Designing a nanobody against a RES domain protein

The surface covered by the starting nanobody is a largely hydrophobic, helical patch with charged residues at its rim. It belongs to a RES domain-containing protein from a Deltaproteobacteria bacterium. Every structure and binding effect described here is computed, not measured.

Target: MIRAWRIVNARNTTTAFSGDGSRRSGGRWNSRGYRAVYLADSLALATLEVMVHGVSYATLQNYVCIVATIPKKIIQEVDLKSLPRNWQDDLPPAEVRELGDRWLNEQKSAALKVPSAVIPVEFNYVLNPRHKDFRKIEIAEPLSLVFDKRLFGPRQY

Starting nanobody: QVQLVETGGGLVQAGGSLRLSCAASGNISSVFAIGWFRQAPGKQRELVAAIMTSGGTLYADSVKGRFTISRDNTKGSVYLQMNSLKPEDTAVYYCAALELGPRTDIQIYWGRGTQVTVSS

Predicted structure:
Amino acid sequence: MIRAWRIVNARNTTTAFSGDGSRRSGGRWNSRGYRAVYLADSLALATLEVMVHGVSYATLQNYVCIVATIPKKIIQEVDLKSLPRNWQDDLPPAEVRELGDRWLNEQKSAALKVPSAVIPVEFNYVLNPRHKDFRKIEIAEPLSLVFDKRLFGPRQY
Amino acid sequence: QVQLVETGGGLVQAGGSLRLSCAASGNISSVFAIGWFRQAPGKQRELVAAIMTSGGTLYADSVKGRFTISRDNTKGSVYLQMNSLKPEDTAVYYCAALELGPRTDIQIYWGRGTQVTVSS
């Protein structure tokens, strides 16, 4: 079993694992029209990724994190040697999306382990919510992402 | 219990360089990253660059290729080398330490900030 992390706006918790966001807009590893769910292998990486893409600290308190526990045996791994050399670009070549689209279409596994474009020696996970093994993934209740305890003294409520 | 002290801000001409320093002290055992945020007047504070305890680095798109974050593990200091500065880089720059809380929450400790002004 491995743990992976997804950060979403608190208003979107009920749809966080539907893949609807990636279906509408695509992602690094999927074209528009495909349902995929993106997770990081650590909370630290997930948090920094949203912040470098413009989520300010002030708005981060509107976000929650959700832990998914994934059986190792339903995880396939991308062959790093098969990636184009510019796969990390902000606008990656279409071959990256096409690799993910093929994996989704062929229903090869419920989870795909991919390198992080931010820190390539670390990994992210792409989930296929339409795969039969998706039900084997345990999705925890959302947790608050940020507390600012400096504004409050010790109180019992 | 984390204290952060920034140095190295100032006035510089466009195209110039500055190096910011952040000295971190106190109980940093749960700190997973140290980063630089900036805030221009009337704008929200934004992450510019971060270095993780794992050694990984992250940069905002607006500074990639121009700014470099690094760490001196001996002193516990974090540096931001800022090259090819533009007037748009003018802001107060804050060192911040990001800590994992006991309930998987994120806590941020802020330095006092240092002014960077880039003249055209």

Numbering runs sequentially along each chain, without an antibody scheme. The binder's framework and three CDR loops together cover target L43, A44, L48, M51, V52, Y57, V118 and I119. Each candidate edits the reference, the best design so far.

Candidate 1. What happens with L98→P, L100→T, R103→S and D105→N, all in CDR3? Prediction: the set is harmful. No reliable binding pose emerges. Binder L100 rests on target L43 in the reference, and L98 brushes target L48 and M51. Losing both leucines may weaken this hydrophobic cover, but no edit is tested alone.

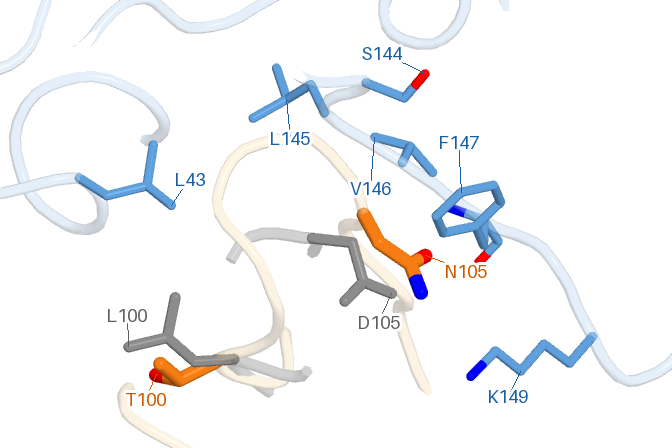
D105→N and L100→T near target L43 and L145, with old side chains gray, new ones orange and target residues blue. These views use one predicted model apiece and draw its polar contacts as dashes; the text counts only contacts that most of the models share.

Candidate 2. What about S54→K and G56→I in CDR2, with I106→W and Q107→L in CDR3? Prediction: harmful, with no dependable pose. The edits remove binder S54, which hydrogen-bonds to target E122, and add bulk beside target I119 and L43. Crowding is one possible cause.

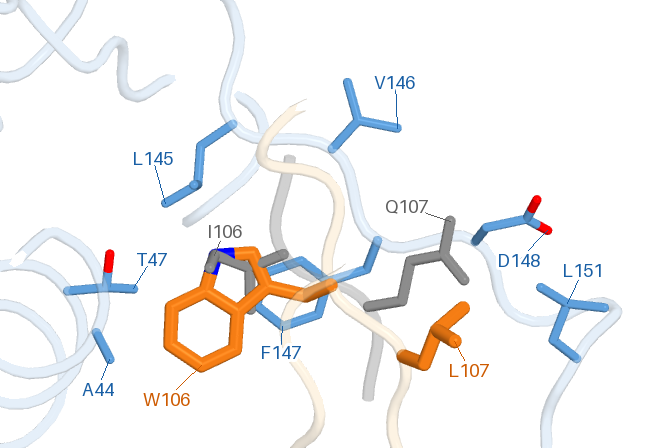
I106→W and Q107→L beside target T47, L145 and F147.

Candidate 3. How does G56→D fare alone in CDR2? Prediction: this edit is harmful. The glycine grazes target I119, and with aspartate the complex cannot be placed confidently. Since isoleucine here also belongs to a losing candidate, the loop may need glycine's small size or flexibility.

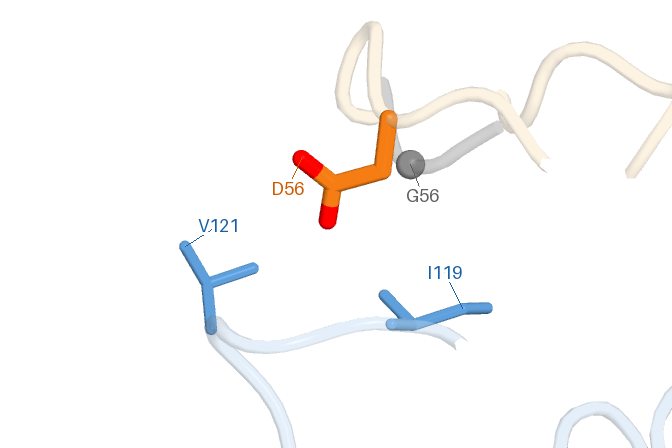
G56→D near target I119 and V121.

Candidate 4. What follows from M52→R in CDR2 and I108→F in CDR3? Prediction: the pair is very helpful and becomes the reference. Arginine keeps methionine's contacts with target L48 and I119 and adds a salt bridge to target E122, suiting a spot where hydrophobic surface meets charge. Phenylalanine keeps target Y57 and also reaches M51. Either edit could contribute.

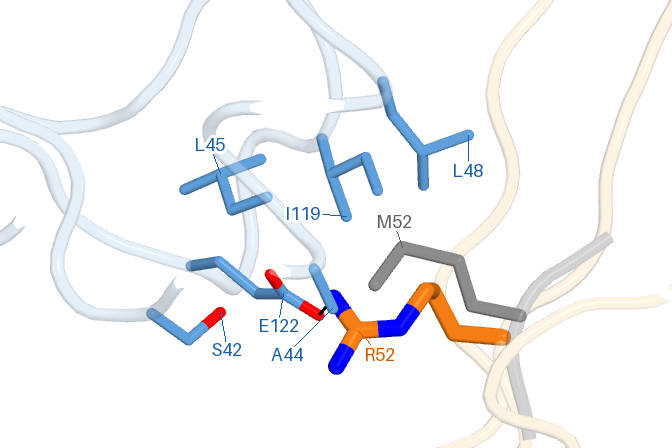
M52→R among target L48, I119 and E122.

Candidate 5. What if F108→I restores the original CDR3 residue? Prediction: the reversal is very harmful. Without the ring against target M51 and Y57, the pose becomes uncertain even though binder R52 remains. This isolates phenylalanine's value, probably its broad face and longer reach.

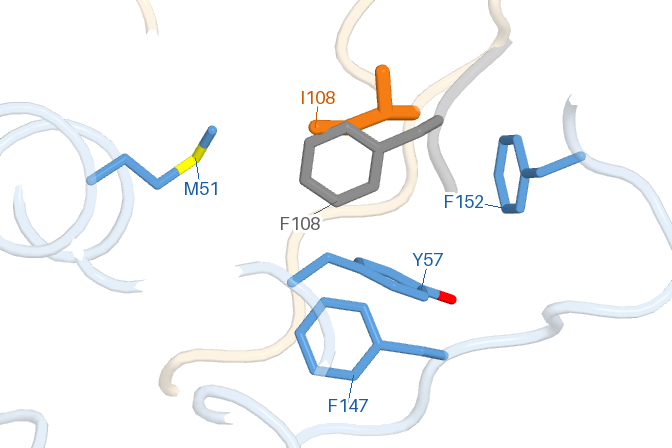
F108→I beside target M51 and Y57.

Candidate 6. How do L58→I in CDR2 and L98→S, I106→V and F108→L in CDR3 compare? Prediction: together they are very harmful, leaving no trustworthy pose. The edits reshape binder L58, which lies on target L48, V52, V118 and I119, and shorten I106 beside target T47. Losing binder F108 may be explanation enough.

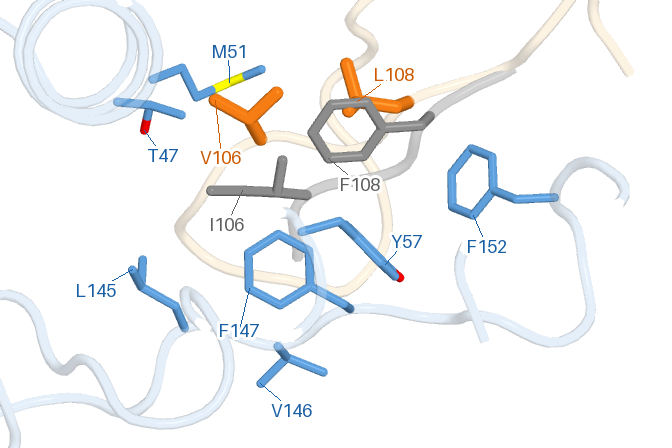
I106→V and F108→L near target T47, M51 and Y57.

Candidate 7. What does D105→T do in CDR3? Prediction: it is very helpful, and the reference now includes it. Aspartate only skims target V146, whereas threonine sits against target L145 and F147. A small uncharged side chain plausibly suits this hydrophobic loop better than a carboxylate. Binder A33 also gains contact with target L48, and binder Q44 hydrogen-bonds to target T59.

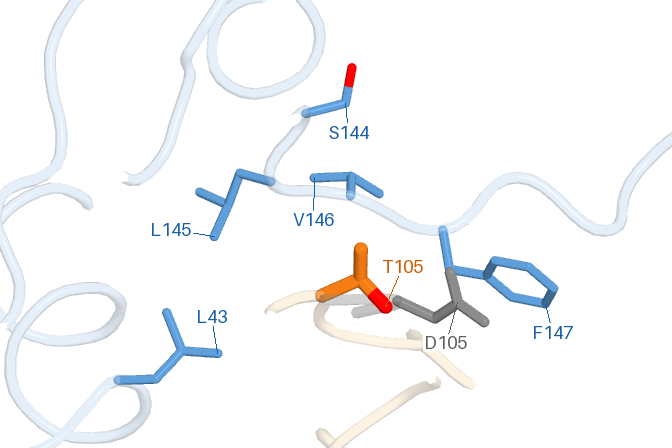
D105→T alongside target L145, V146 and F147.

Candidate 8. What comes of L58→P in CDR2 with L100→Q in CDR3? Prediction: the pair is harmless, about level with the reference, which stays. Proline keeps target L48, V52 and V118 and adds I119, while glutamine still lies on target L43. Binder F32 loses target L48, and binder I106 loses target T47, so gains and losses may cancel.

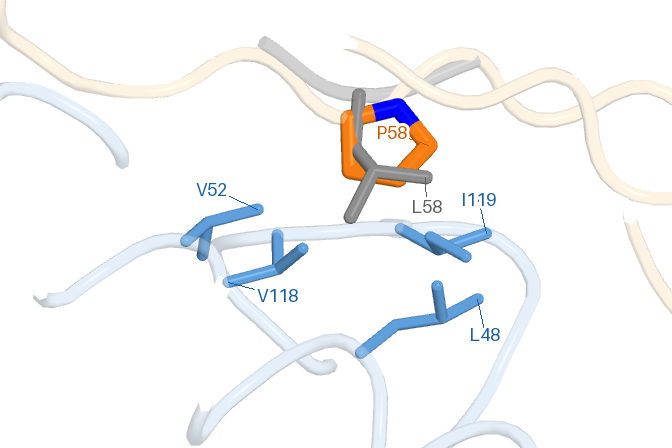
L58→P facing target L48, V52, V118 and I119.

Candidate 9. What about A50→S and L58→F in CDR2, with R103→K and F108→I in CDR3? Prediction: a very harmful combination, without a convincing pose. In the reference, binder F108 spans target M51, Y57, L60 and V146. Its removal is the likeliest cause and masks the other edits' effects.

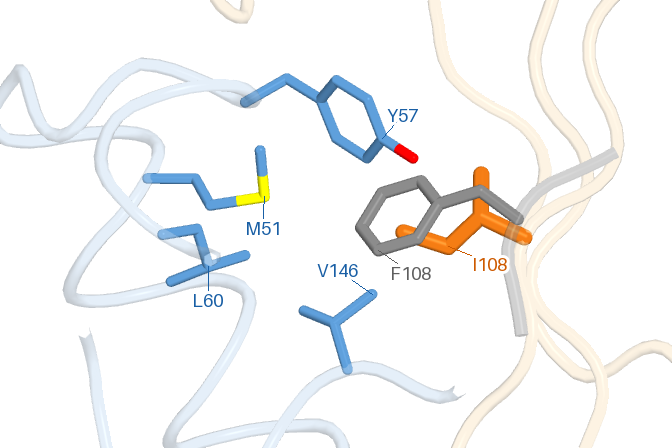
F108→I among target M51, Y57, L60 and V146.

Candidate 10. Where do R52→Q and L58→I in CDR2, plus R103→E and T105→V in CDR3, lead? Prediction: these are very harmful. The pose is unresolved despite binder F108 being present. Glutamine cannot make the salt bridge to target E122, and valine lacks threonine's hydroxyl beside target L145 and F147. Either loss could matter, as could the other edits.

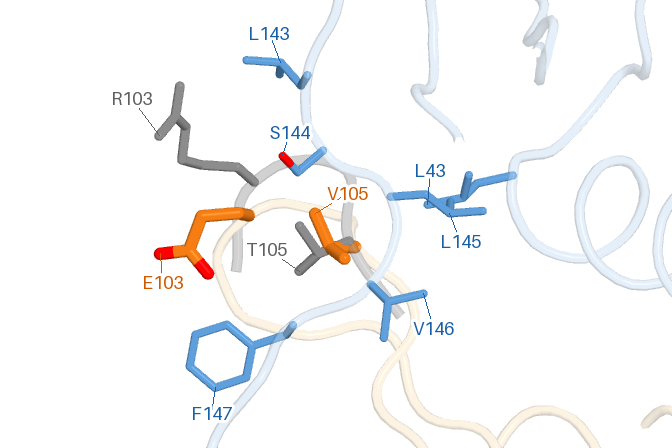
R103→E and T105→V near target L143, L145 and F147.

Candidate 11. How does CDR3 respond to R103→P, Q107→F, F108→W and Y109→P? Prediction: the outcome is very harmful, and no firm pose is found. Tryptophan may be too large for phenylalanine's place between target M51 and V146, or the two prolines may distort the loop.

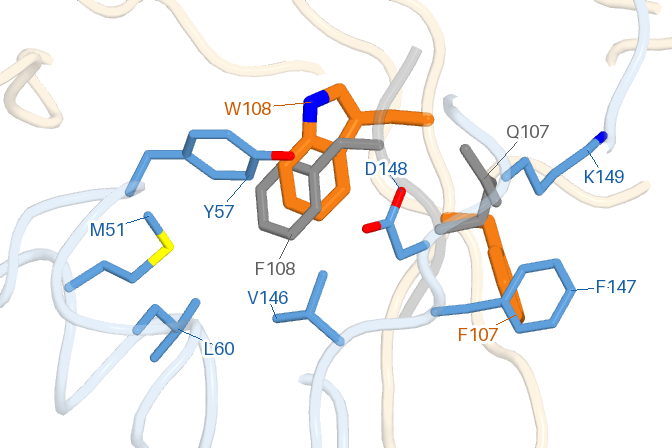
F108→W and Q107→F near target M51, Y57 and F147.

Candidate 12. What results from R52→L in CDR2 with L98→F, G101→P and F108→I in CDR3? Prediction: very harmful, with the binder's placement uncertain. The candidate gives up both the charge that pairs with target E122 and the ring against target M51 and Y57, either of which might account for it.

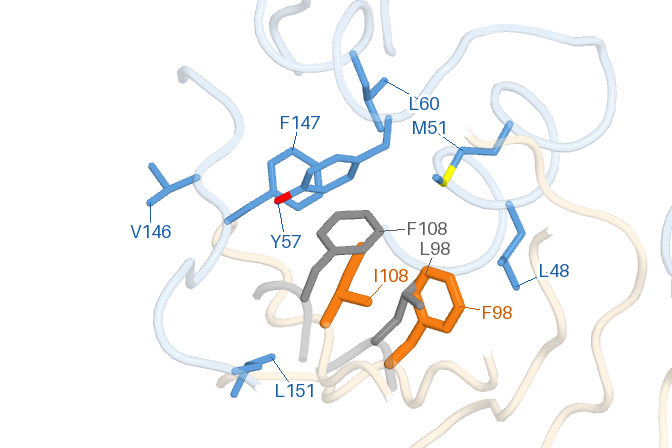
F108→I and L98→F near target L48, M51 and Y57.

Candidate 13. What about S54→E and L58→P in CDR2, with L100→Q and T104→N in CDR3? Prediction: the set is helpful, and all four edits carry forward. Threonine only brushes the target around W5, whereas asparagine hydrogen-bonds to it. Proline trades target V52 for I119, glutamine keeps target L43, and glutamate makes no lasting contact where serine grazed target E122. Because P58 and Q100 are harmless together in candidate 8, the new hydrogen bond is a plausible, though unisolated, source of the gain.

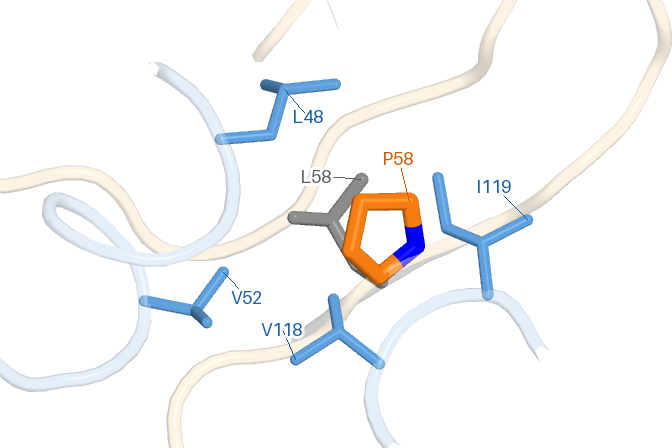
L58→P beside target L48, V118 and I119.

Candidate 14. What do L98→F, P102→S, T105→I and F108→H do in CDR3? Prediction: they are very harmful. The pose shifts. Histidine hydrogen-bonds to target Y57 and touches F147 to K149, but abandons M51, L60 and V146. Serine loses proline's contact with target F147, isoleucine exchanges target L145 and F147 for V146, and binder F98 finds no steady partner. The bond to target W5 also goes. The new contacts apparently cannot replace the old.

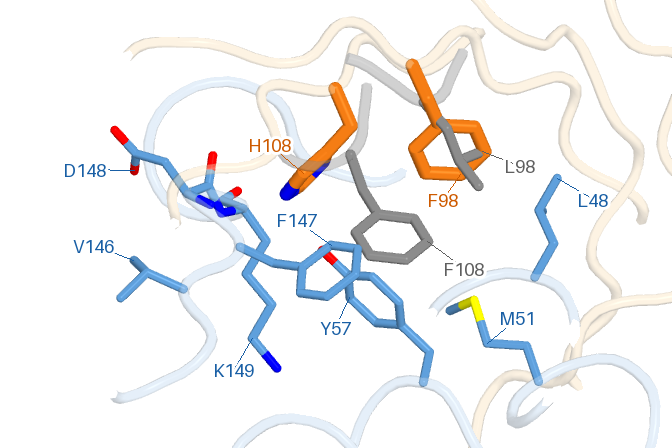
F108→H and L98→F near target M51, Y57 and F147.

Candidate 15. How does P58→L in CDR2 fare with N104→T, Q107→K and F108→I in CDR3? Prediction: harmful overall. Leucine regains target V52. Threonine exchanges the bond to target W5 for contacts with C65 and L143 and hydrogen bonds to the backbone of S144 and V146. Lysine moves from target F147 to L151. Isoleucine touches target Y57 and F147 but misses M51, L60 and V146, which may outweigh the gains.

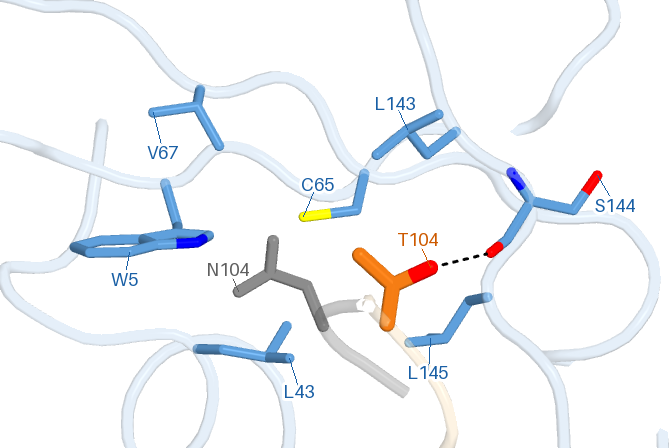
N104→T near target W5, C65, L143 and S144.

Candidate 16. What happens with F32→L in CDR1 and I106→W in CDR3? Prediction: the pair is very harmful. Leucine loses phenylalanine's hold on target A44 and L48. Tryptophan adds target A44 and a hydrogen bond to T47, but keeps only the L145 half of isoleucine's backbone pairing with target L145 and F147. Binder F108 also loses target M51 and L60, suggesting that the added bulk displaces CDR3, though neither edit is isolated.

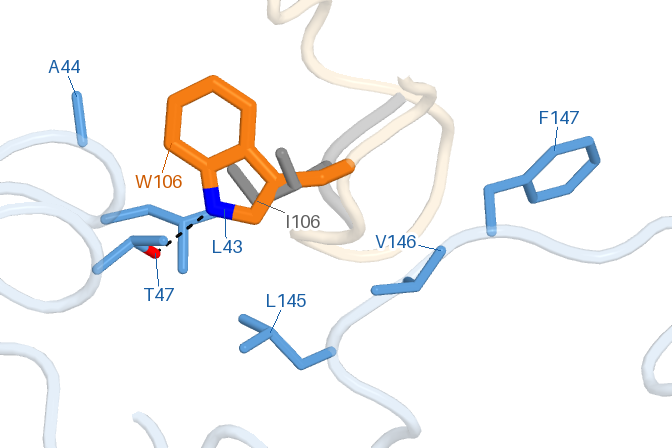
I106→W among target L43, T47, L145 and F147.

Candidate 13 is the best design overall, with a confidently modelled interface and a large predicted improvement over the start. It carries M52→R, S54→E, L58→P, L100→Q, T104→N, D105→T and I108→F.

Final nanobody: QVQLVETGGGLVQAGGSLRLSCAASGNISSVFAIGWFRQAPGKQRELVAAIRTEGGTPYADSVKGRFTISRDNTKGSVYLQMNSLKPEDTAVYYCAALEQGPRNTIQFYWGRGTQVTVSS

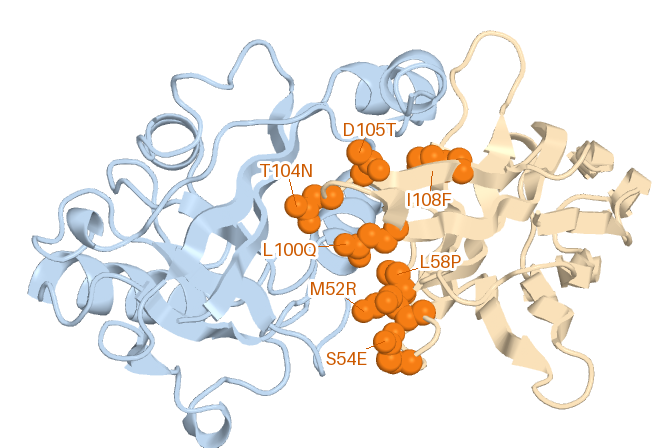
The whole final complex, with the target pale blue, the binder pale orange and side chains that differ from the start as orange spheres.

The predictions favor a binder that covers the target's hydrophobic helical patch and runs CDR3 along its L145 to F147 loop. The firmest preferences are phenylalanine at binder 108, against target M51, Y57, L60 and V146, and threonine over aspartate at binder 105. With less direct evidence, they favor binder R52 reaching target E122, N104 bonding to target W5, F32 covering target A44 and L48, and I106 pairing its backbone with the target loop. Binder 58 accepts leucine or proline, and 100 leucine or glutamine. The predictions argue against aspartate at binder 56 and isoleucine at 108 and, more tentatively, against other replacements of F108 or tryptophan at 106.